Client: Which surface of the target does this antibody Fv cover?

Consultant: It covers a largely helical face of a head tail connector from unclassified Caudoviricetes, where charged residues border a hydrophobic patch. All structures and changes in binding discussed here are predicted, not measured.

Client: The target sequence is: MAVSLAEAKRFLRVDDDVDNAMIKGFIDAAEKFLSAAVGSDCDLEDPRAQFLVLVAVRDMYDGGELNRTVSANTEKLFNSFALQLRTEAGADVSEKQN

The starting design is: VH: QVHLQQSGAELMKPGASVKISCKATGYTFNDLGFEWVKQRPGHGLEWLGEIFIFFNIIHYNEKFKGKATFTTDTSSNTAYMQLSSLTSEDSAVYYCSRSLAVHPLVYWGQGTSVTVSS VL: DIVMTQATPSIPVTPGESVSISCRSNKSDDEDDDNSEYYWFLQRPGQSPRLLIFRADKRASGVPDRFSGSGSGTAFTLRISRVEAADVGIYFCLQMWATTDTFGAGTKLELK

Predicted starting complex, target first:
Amino acid sequence: MAVSLAEAKRFLRVDDDVDNAMIKGFIDAAEKFLSAAVGSDCDLEDPRAQFLVLVAVRDMYDGGELNRTVSANTEKLFNSFALQLRTEAGADVSEKQN
Amino acid sequence: QVHLQQSGAELMKPGASVKISCKATGYTFNDLGFEWVKQRPGHGLEWLGEIFIFFNIIHYNEKFKGKATFTTDTSSNTAYMQLSSLTSEDSAVYYCSRSLAVHPLVYWGQGTSVTVSS
Amino acid sequence: DIVMTQATPSIPVTPGESVSISCRSNKSDDEDDDNSEYYWFLQRPGQSPRLLIFRADKRASGVPDRFSGSGSGTAFTLRISRVEAADVGIYFCLQMWATTDTFGAGTKLELK
Repeated sequence: MAVSLAEAKRFLRVDDDVDNAMIKGFIDAAEKFLSAAVGSDCDLEDPRAQFLVLVAVRDMYDGGELNRTVSANTEKLFNSFALQLRTEAGADVSEKQN
Repeated sequence: QVHLQQSGAELMKPGASVKISCKATGYTFNDLGFEWVKQRPGHGLEWLGEIFIFFNIIHYNEKFKGKATFTTDTSSNTAYMQLSSLTSEDSAVYYCSRSLAVHPLVYWGQGTSVTVSS
Repeated sequence: DIVMTQATPSIPVTPGESVSISCRSNKSDDEDDDNSEYYWFLQRPGQSPRLLIFRADKRASGVPDRFSGSGSGTAFTLRISRVEAADVGIYFCLQMWATTDTFGAGTKLELK
């Protein structure tokens, strides 16, 4: 599991429980999307994977607006991290502790 | 490896203001955020709040609203905390810290001692 | 107002003993899910705090396996088996919520 509900809510700055089920759905969707993009060997405890999930959850939470241009720096980081994780997932069969 | 270097000790008079710096070096970026923690002798640790400049999020512990002000300089990867209207209750060691993705308070600076004397 | 209680301010130990440090929050998760996370830190004399345990029971990188975290709801425990001299210091629990982090007052571990 890349991101817990508590961790996502902190990133979103949501401190009530009204949207808990929705946010959990966004986390599940983001983790599935990342696993599909990187491969089933993706280390979801990797900080880069966690960052990508948080970014996706925030995009979904901010009204679900498709692809407003994120900053050029954010897009570069997203693409770079996803590529790194994809390459490493193909090579590493061992789970490692952070 | 991330390293946090804080500015040096400060001896201040009551009523003054002080600004503490925290420079991050290593492989990191501002969207992970800077956090600030206070430690008085004989008291534990108190979380002062956080700043995530990339997501434009600043959150203060309610107890310290109006006392502490957080800013950053992204060009130098430096966070600042200003303490205003200093009293003896503000005498403490102040730490900056950074998260590692979802994990808060992973990297810690060396601490900055602030002493407020009469 | 979130309060993290570490009821024992100091624990004297002999090297080789096992010890447990307790922490309790006055604010629990609701029945749906965990809305908070728990952490343990060690501050050795003259040093900055160091993360030991995240997500209640996960050891941070480089932390020996004689440190373990456990607990649920509002009651959390750090267990240290076979205490060593290097383990002396102050142990803080922390509860993370969406908009705040709250530390316990600390439990000092010291050699007899």

How do they meet?

Consultant: HC and LC mark the binder's heavy and light chains, each numbered sequentially; unmarked residues are the target's. HC loops cover Phe11, Pro47, Phe51 and Leu54, while LC loops meet Lys9, Asp15 and Asn20. Between them, Arg10 forms salt bridges with HC Glu35, HC Glu50 and LC Asp101. This design is our first baseline.

Client: What does the first round, HC D31T + HC V102W + LC D30H, do?

Consultant: It is strongly disfavored by the calculation. HC Val102 in CDR-H3 fits against Glu7, Gln50 and Leu54, and HC Asp31 against Phe51. Tryptophan may be too bulky, but the variant has no reliable pose to confirm that.

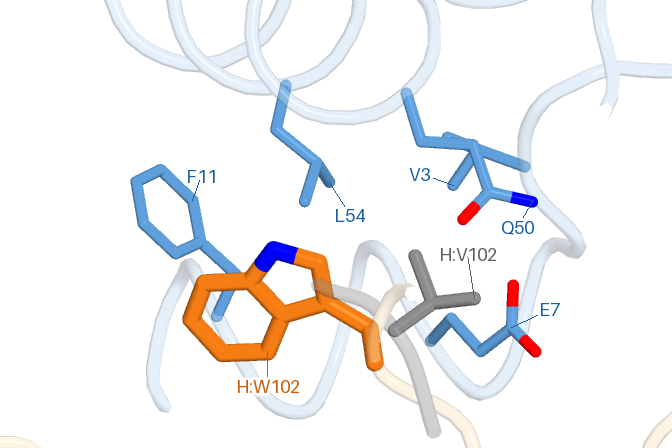
HC V102W near target Glu7, Gln50 and Leu54, with the old side chain gray, the new one orange and target residues blue. The close-ups each come from a single predicted structure, whose polar contacts are dashed; only those that persist from model to model count as bonds in the text.

Client: And HC E50D + LC M96K + LC T100Y?

Consultant: This is predicted to be tolerated, without gain, so the baseline stays. The shorter HC Asp50 pairs with Arg13 instead of Arg10. LC Lys96 loses methionine's packing against Ala6 and Glu7 and brings positive charge near Arg10, while LC Tyr100 finds no lasting partner. New contacts from HC Phe52 to Phe11 and Arg13 may compensate.

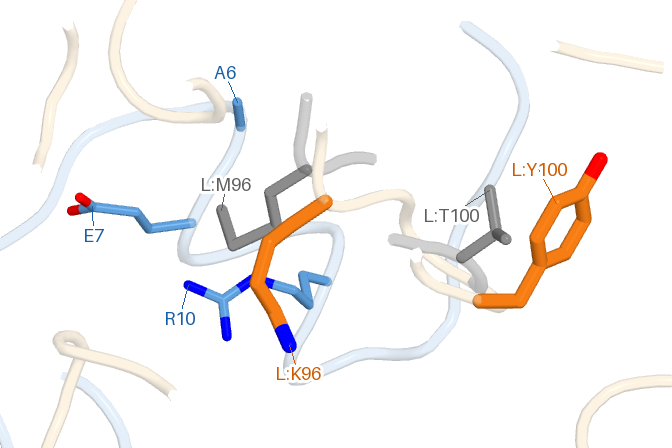
LC M96K + LC T100Y with target Ala6, Glu7 and Arg10.

Client: What about HC F54N + LC S36L + LC T99H?

Consultant: The calculation disfavors it. HC Asn54 gives up phenylalanine's contact with Thr74, and LC His99 lies against Arg13 rather than Asp15. LC Leu36 only grazes Ala6, as serine does. The salt bridge from LC Asp33 to Lys24 also goes, so several losses may contribute.

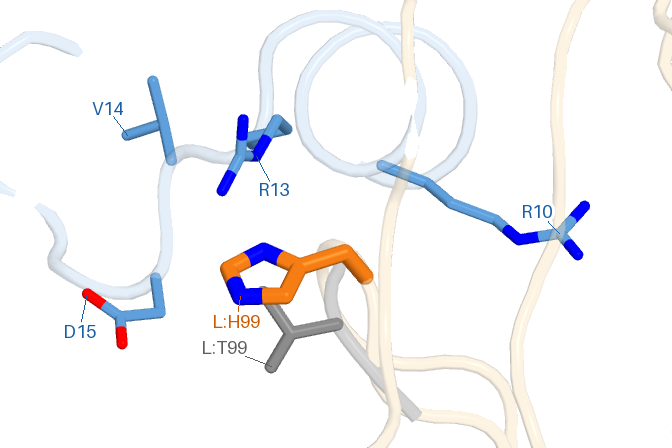
LC T99H with target Arg13 and Asp15.

Client: How does HC F54E + LC N35L + LC S36I fare?

Consultant: It is predicted to be damaging. LC Asn35 in CDR-L1 hydrogen-bonds to Lys9, Asp17 and Asn20; leucine lacks the amide and merely rests against Lys9. That is a plausible cost, though HC Glu54 also loses the Thr74 contact.

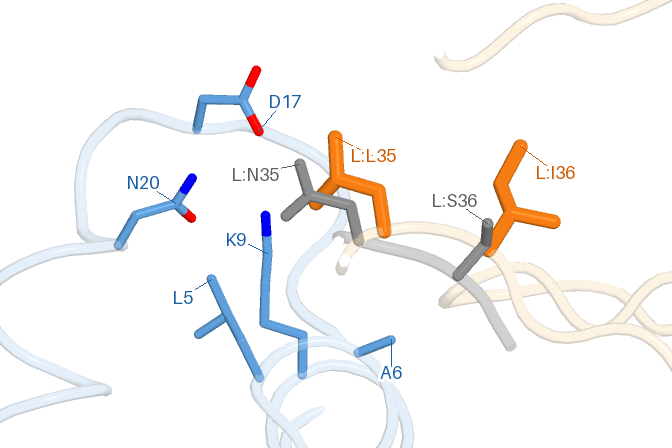
LC N35L + LC S36I with target Ala6, Lys9, Asp17 and Asn20.

Client: And HC T28N + HC F55Y + LC A56G?

Consultant: This round is favored by the calculation and becomes the baseline. HC Tyr55 in CDR-H2 keeps the aromatic packing against Phe11 and Arg58, and the other two positions make no persistent contact. Elsewhere, HC Asn30 reaches Pro47 and HC Leu32 reaches Phe51, while HC Phe54 leaves Thr74. Better coverage of the hydrophobic patch may help, but no single substitution can be credited.

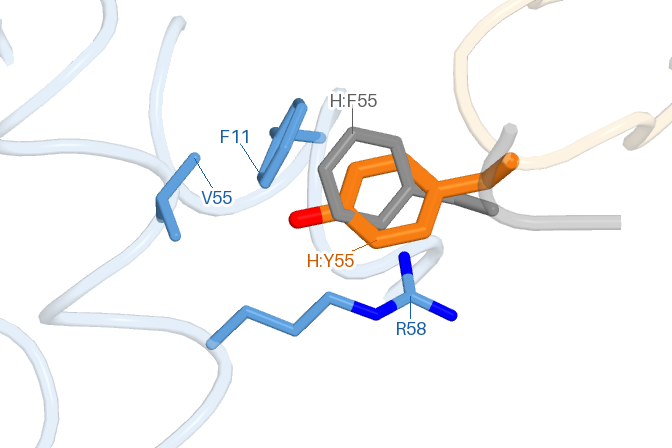
HC F55Y with target Phe11, Val55 and Arg58.

Client: What happens with HC N30D + HC I58M + LC D101R?

Consultant: It is predicted to be advantageous, and all three substitutions join the baseline. HC Asp30 lies against Phe51 instead of Pro47, and HC Met58 has no regular partner. LC Arg101 replaces a salt bridge to Arg10 with a nearby like charge, and both HC salt bridges to Arg10 disappear too. Arg10 instead hydrogen-bonds to the backbone of HC Leu100 and HC Ala101. Backbone carbonyls suit arginine, which may offset the lost charge pairs.

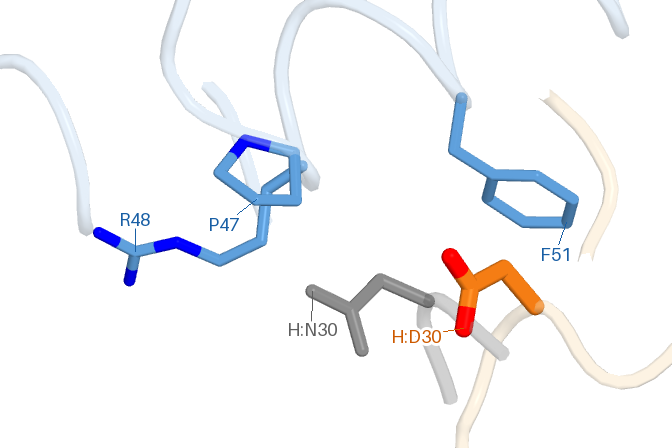
HC N30D with target Pro47, Arg48 and Phe51.

Client: What about HC L100F + HC A101G + LC A98R?

Consultant: The calculation heavily disfavors it. Both HC positions lose their backbone bonds to Arg10, glycine gives up alanine's packing against Phe11 and Phe51, and the binder shifts. LC Arg98 gains a salt bridge to Asp17 but sits near positive Lys9. Disturbing CDR-H3 may outweigh that new pairing.

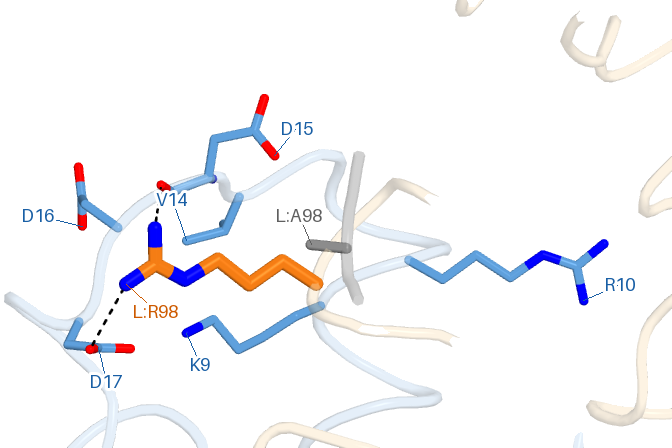
LC A98R with target Lys9, Asp15, Asp16 and Asp17.

Client: And HC A101P + LC E31D + LC W97Y?

Consultant: The prediction is neutral, leaving the baseline in place. HC Pro101 preserves alanine's backbone bond to Arg10 and its contacts with Phe11 and Phe51. LC Tyr97 adds a hydrogen bond to Asp17, but those from HC Val102 to Arg10 and LC Asp33 to Asn20 vanish, perhaps cancelling the gain.

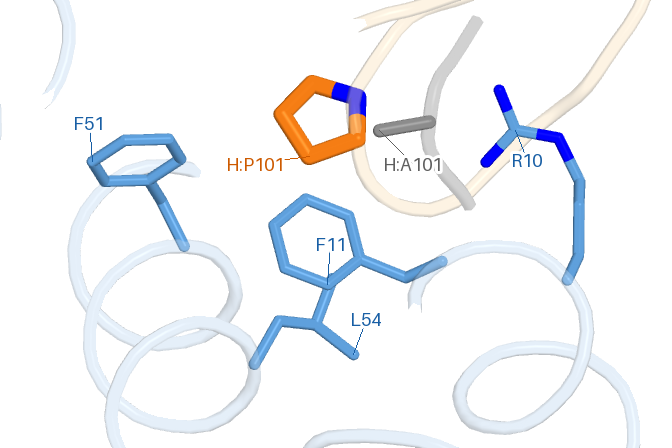
HC A101P with target Arg10, Phe11 and Phe51.

Client: What of HC A101P + LC D30T + LC R101S?

Consultant: It is predicted to be tolerated but no better, and is not kept. Proline now meets Gln50, Phe51 and Leu54, and LC Ser101 removes the like charge near Arg10. Arg10 trades CDR-H3 backbone bonds for salt bridges with HC Glu35 and HC Glu50, suggesting that either arrangement can serve.

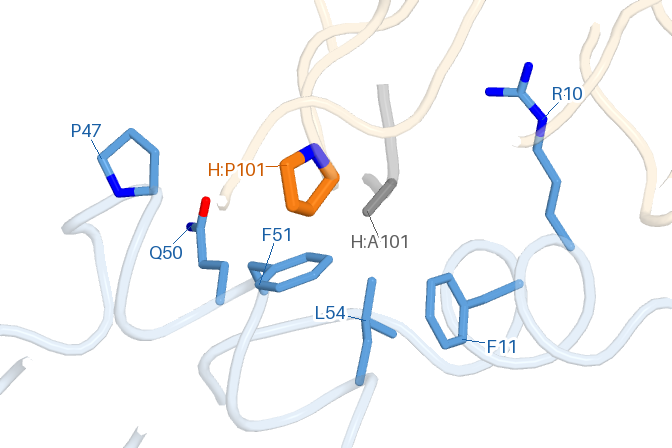
HC A101P with target Gln50, Phe51 and Leu54.

Client: How about HC L32N + HC S99P + HC L100F?

Consultant: This is predicted to be severely damaging. Polar HC Asn32 retains little of leucine's contact with Phe11. HC Phe100 lies against Pro47, and both it and HC Ala101 lose their backbone bonds to Arg10. HC Pro99 could also restrict the loop's shape, but the effects cannot be separated.

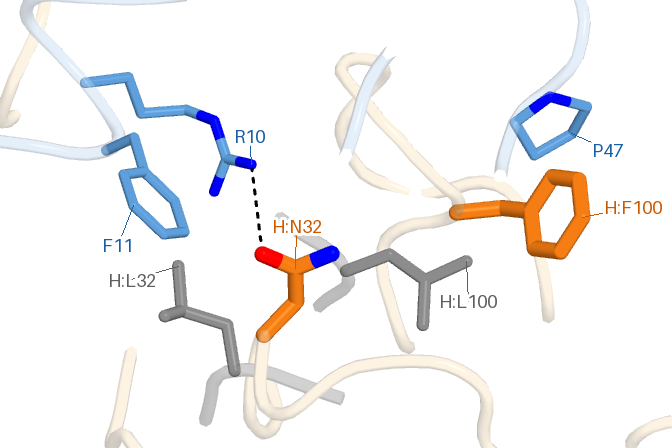
HC L32N + HC L100F with target Arg10, Phe11 and Pro47.

Client: And HC S99D + LC D30S + LC N35D?

Consultant: It is strongly disfavored by the calculation. LC Asp35 loses asparagine's hydrogen bonds to Lys9 and Asn20, the binder moves, and HC Leu100 releases Arg10. LC Ser30 does gain a bond to Asp17. Aspartate cannot donate hydrogen bonds as the amide does, which may matter, as may the new charge at HC Asp99.

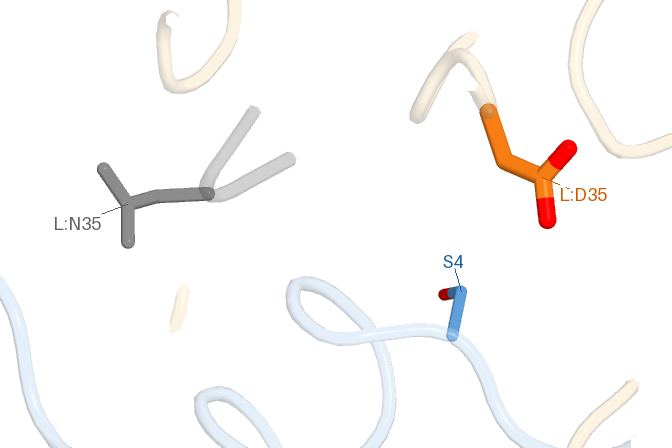
LC N35D with target Ser4, the old binder laid onto the new pose.

Client: What does HC F29Y + HC V102D + LC D32Y do?

Consultant: The predicted damage is large, and no trustworthy pose emerges. In the baseline, HC Phe29 covers Pro47, Arg48 and Phe51, while HC Val102 touches Glu7 and Leu54. Aspartate beside an acid and a hydrophobic residue seems a poor match, though that is only inference.

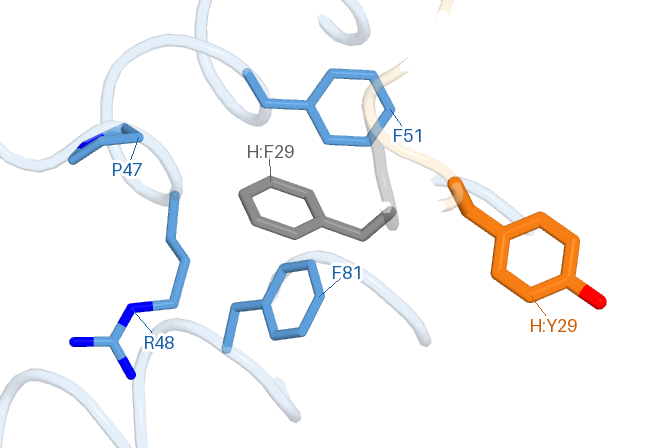
HC F29Y with target Pro47, Arg48 and Phe51, the variant laid onto the earlier design's pose.

Client: And HC V102G + LC A98T + LC R101D?

Consultant: The calculation disfavors this round. Glycine loses valine's packing and backbone bond to Arg10, and LC Thr98 keeps Lys9 but loses Asp15. LC Asp101 restores its salt bridge to Arg10, apparently without making up the difference.

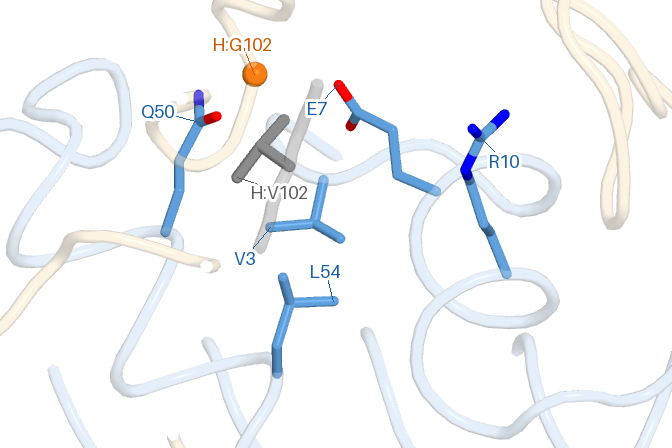
HC V102G with target Glu7, Arg10, Gln50 and Leu54.

Client: What about HC D30G + HC E35L + LC D30N?

Consultant: It is predicted to be highly damaging, and the binder cannot be placed with confidence. In the baseline, HC Asp30 touches Phe51, HC Glu35 only brushes Arg10, and LC Asp30 has no stable partner. These modest contacts do not explain so large an effect.

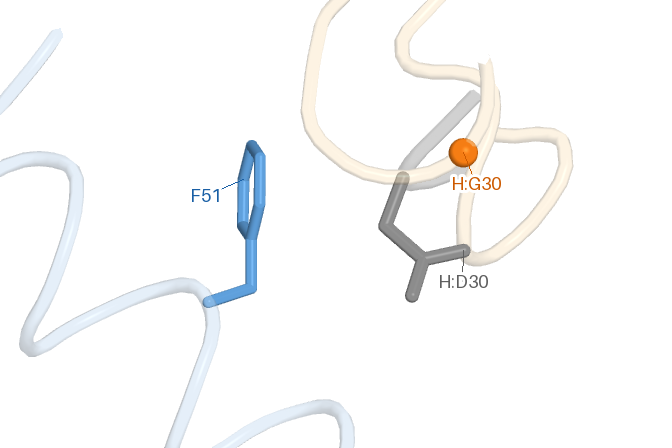
HC D30G with target Phe51.

Client: And HC L32V + HC P104V + LC T99Q?

Consultant: The calculation neither favors nor disfavors it, so the baseline stands. The shorter HC Val32 loses Phe11, HC Val104 still rests against Arg10, and LC Gln99 touches Asp15 without threonine's hydrogen bond. HC Tyr55 regains Phe11 and HC Glu50 pairs with Arg10, possibly balancing the losses.

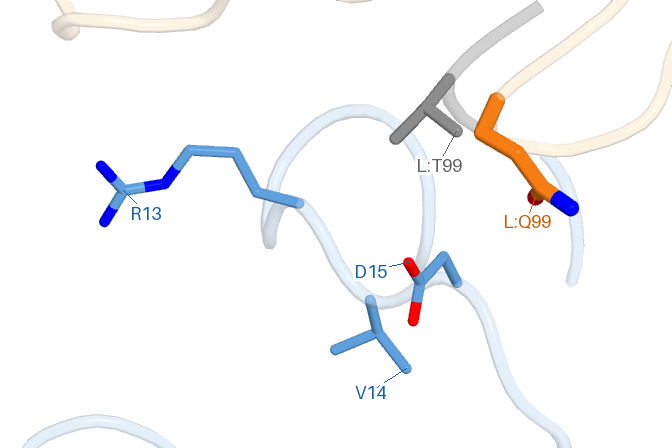
LC T99Q with target Arg13, Val14 and Asp15.

Client: Which design is best overall?

Consultant: The one from round six, carrying HC T28N + HC N30D + HC F55Y + HC I58M + LC A56G + LC D101R. It is predicted to bind better than the start, with moderate confidence in its interface.

Its sequence is: VH: QVHLQQSGAELMKPGASVKISCKATGYNFDDLGFEWVKQRPGHGLEWLGEIFIFYNIMHYNEKFKGKATFTTDTSSNTAYMQLSSLTSEDSAVYYCSRSLAVHPLVYWGQGTSVTVSS VL: DIVMTQATPSIPVTPGESVSISCRSNKSDDEDDDNSEYYWFLQRPGQSPRLLIFRGDKRASGVPDRFSGSGSGTAFTLRISRVEAADVGIYFCLQMWATTRTFGAGTKLELK

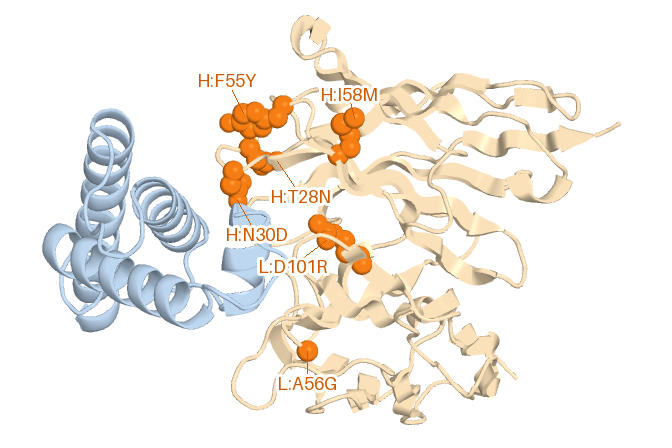
The whole final complex, with the target pale blue, the binder pale orange and side chains that differ from the start as orange spheres.

Client: So what does this target want from a binder?

Consultant: The predictions favor a CDR-H3 whose backbone, from HC Leu100 to HC His103, hydrogen-bonds to Arg10, although salt bridges can serve comparably. They favor compact nonpolar side chains there: alanine or proline at HC 101 against Phe51, and valine at HC 102 against Leu54. Aromatic HC Phe29 extends the hydrophobic cover. On the polar side, the favored design has an amide at LC 35 for Lys9 and Asn20, an acid at LC 33 for Lys24, and a small residue at LC 98.

The predictions argue against phenylalanine at HC 100, against tryptophan, aspartate or glycine at HC 102, and against leucine or aspartate at LC 35. Each appears only alongside other substitutions, so its individual cost remains uncertain.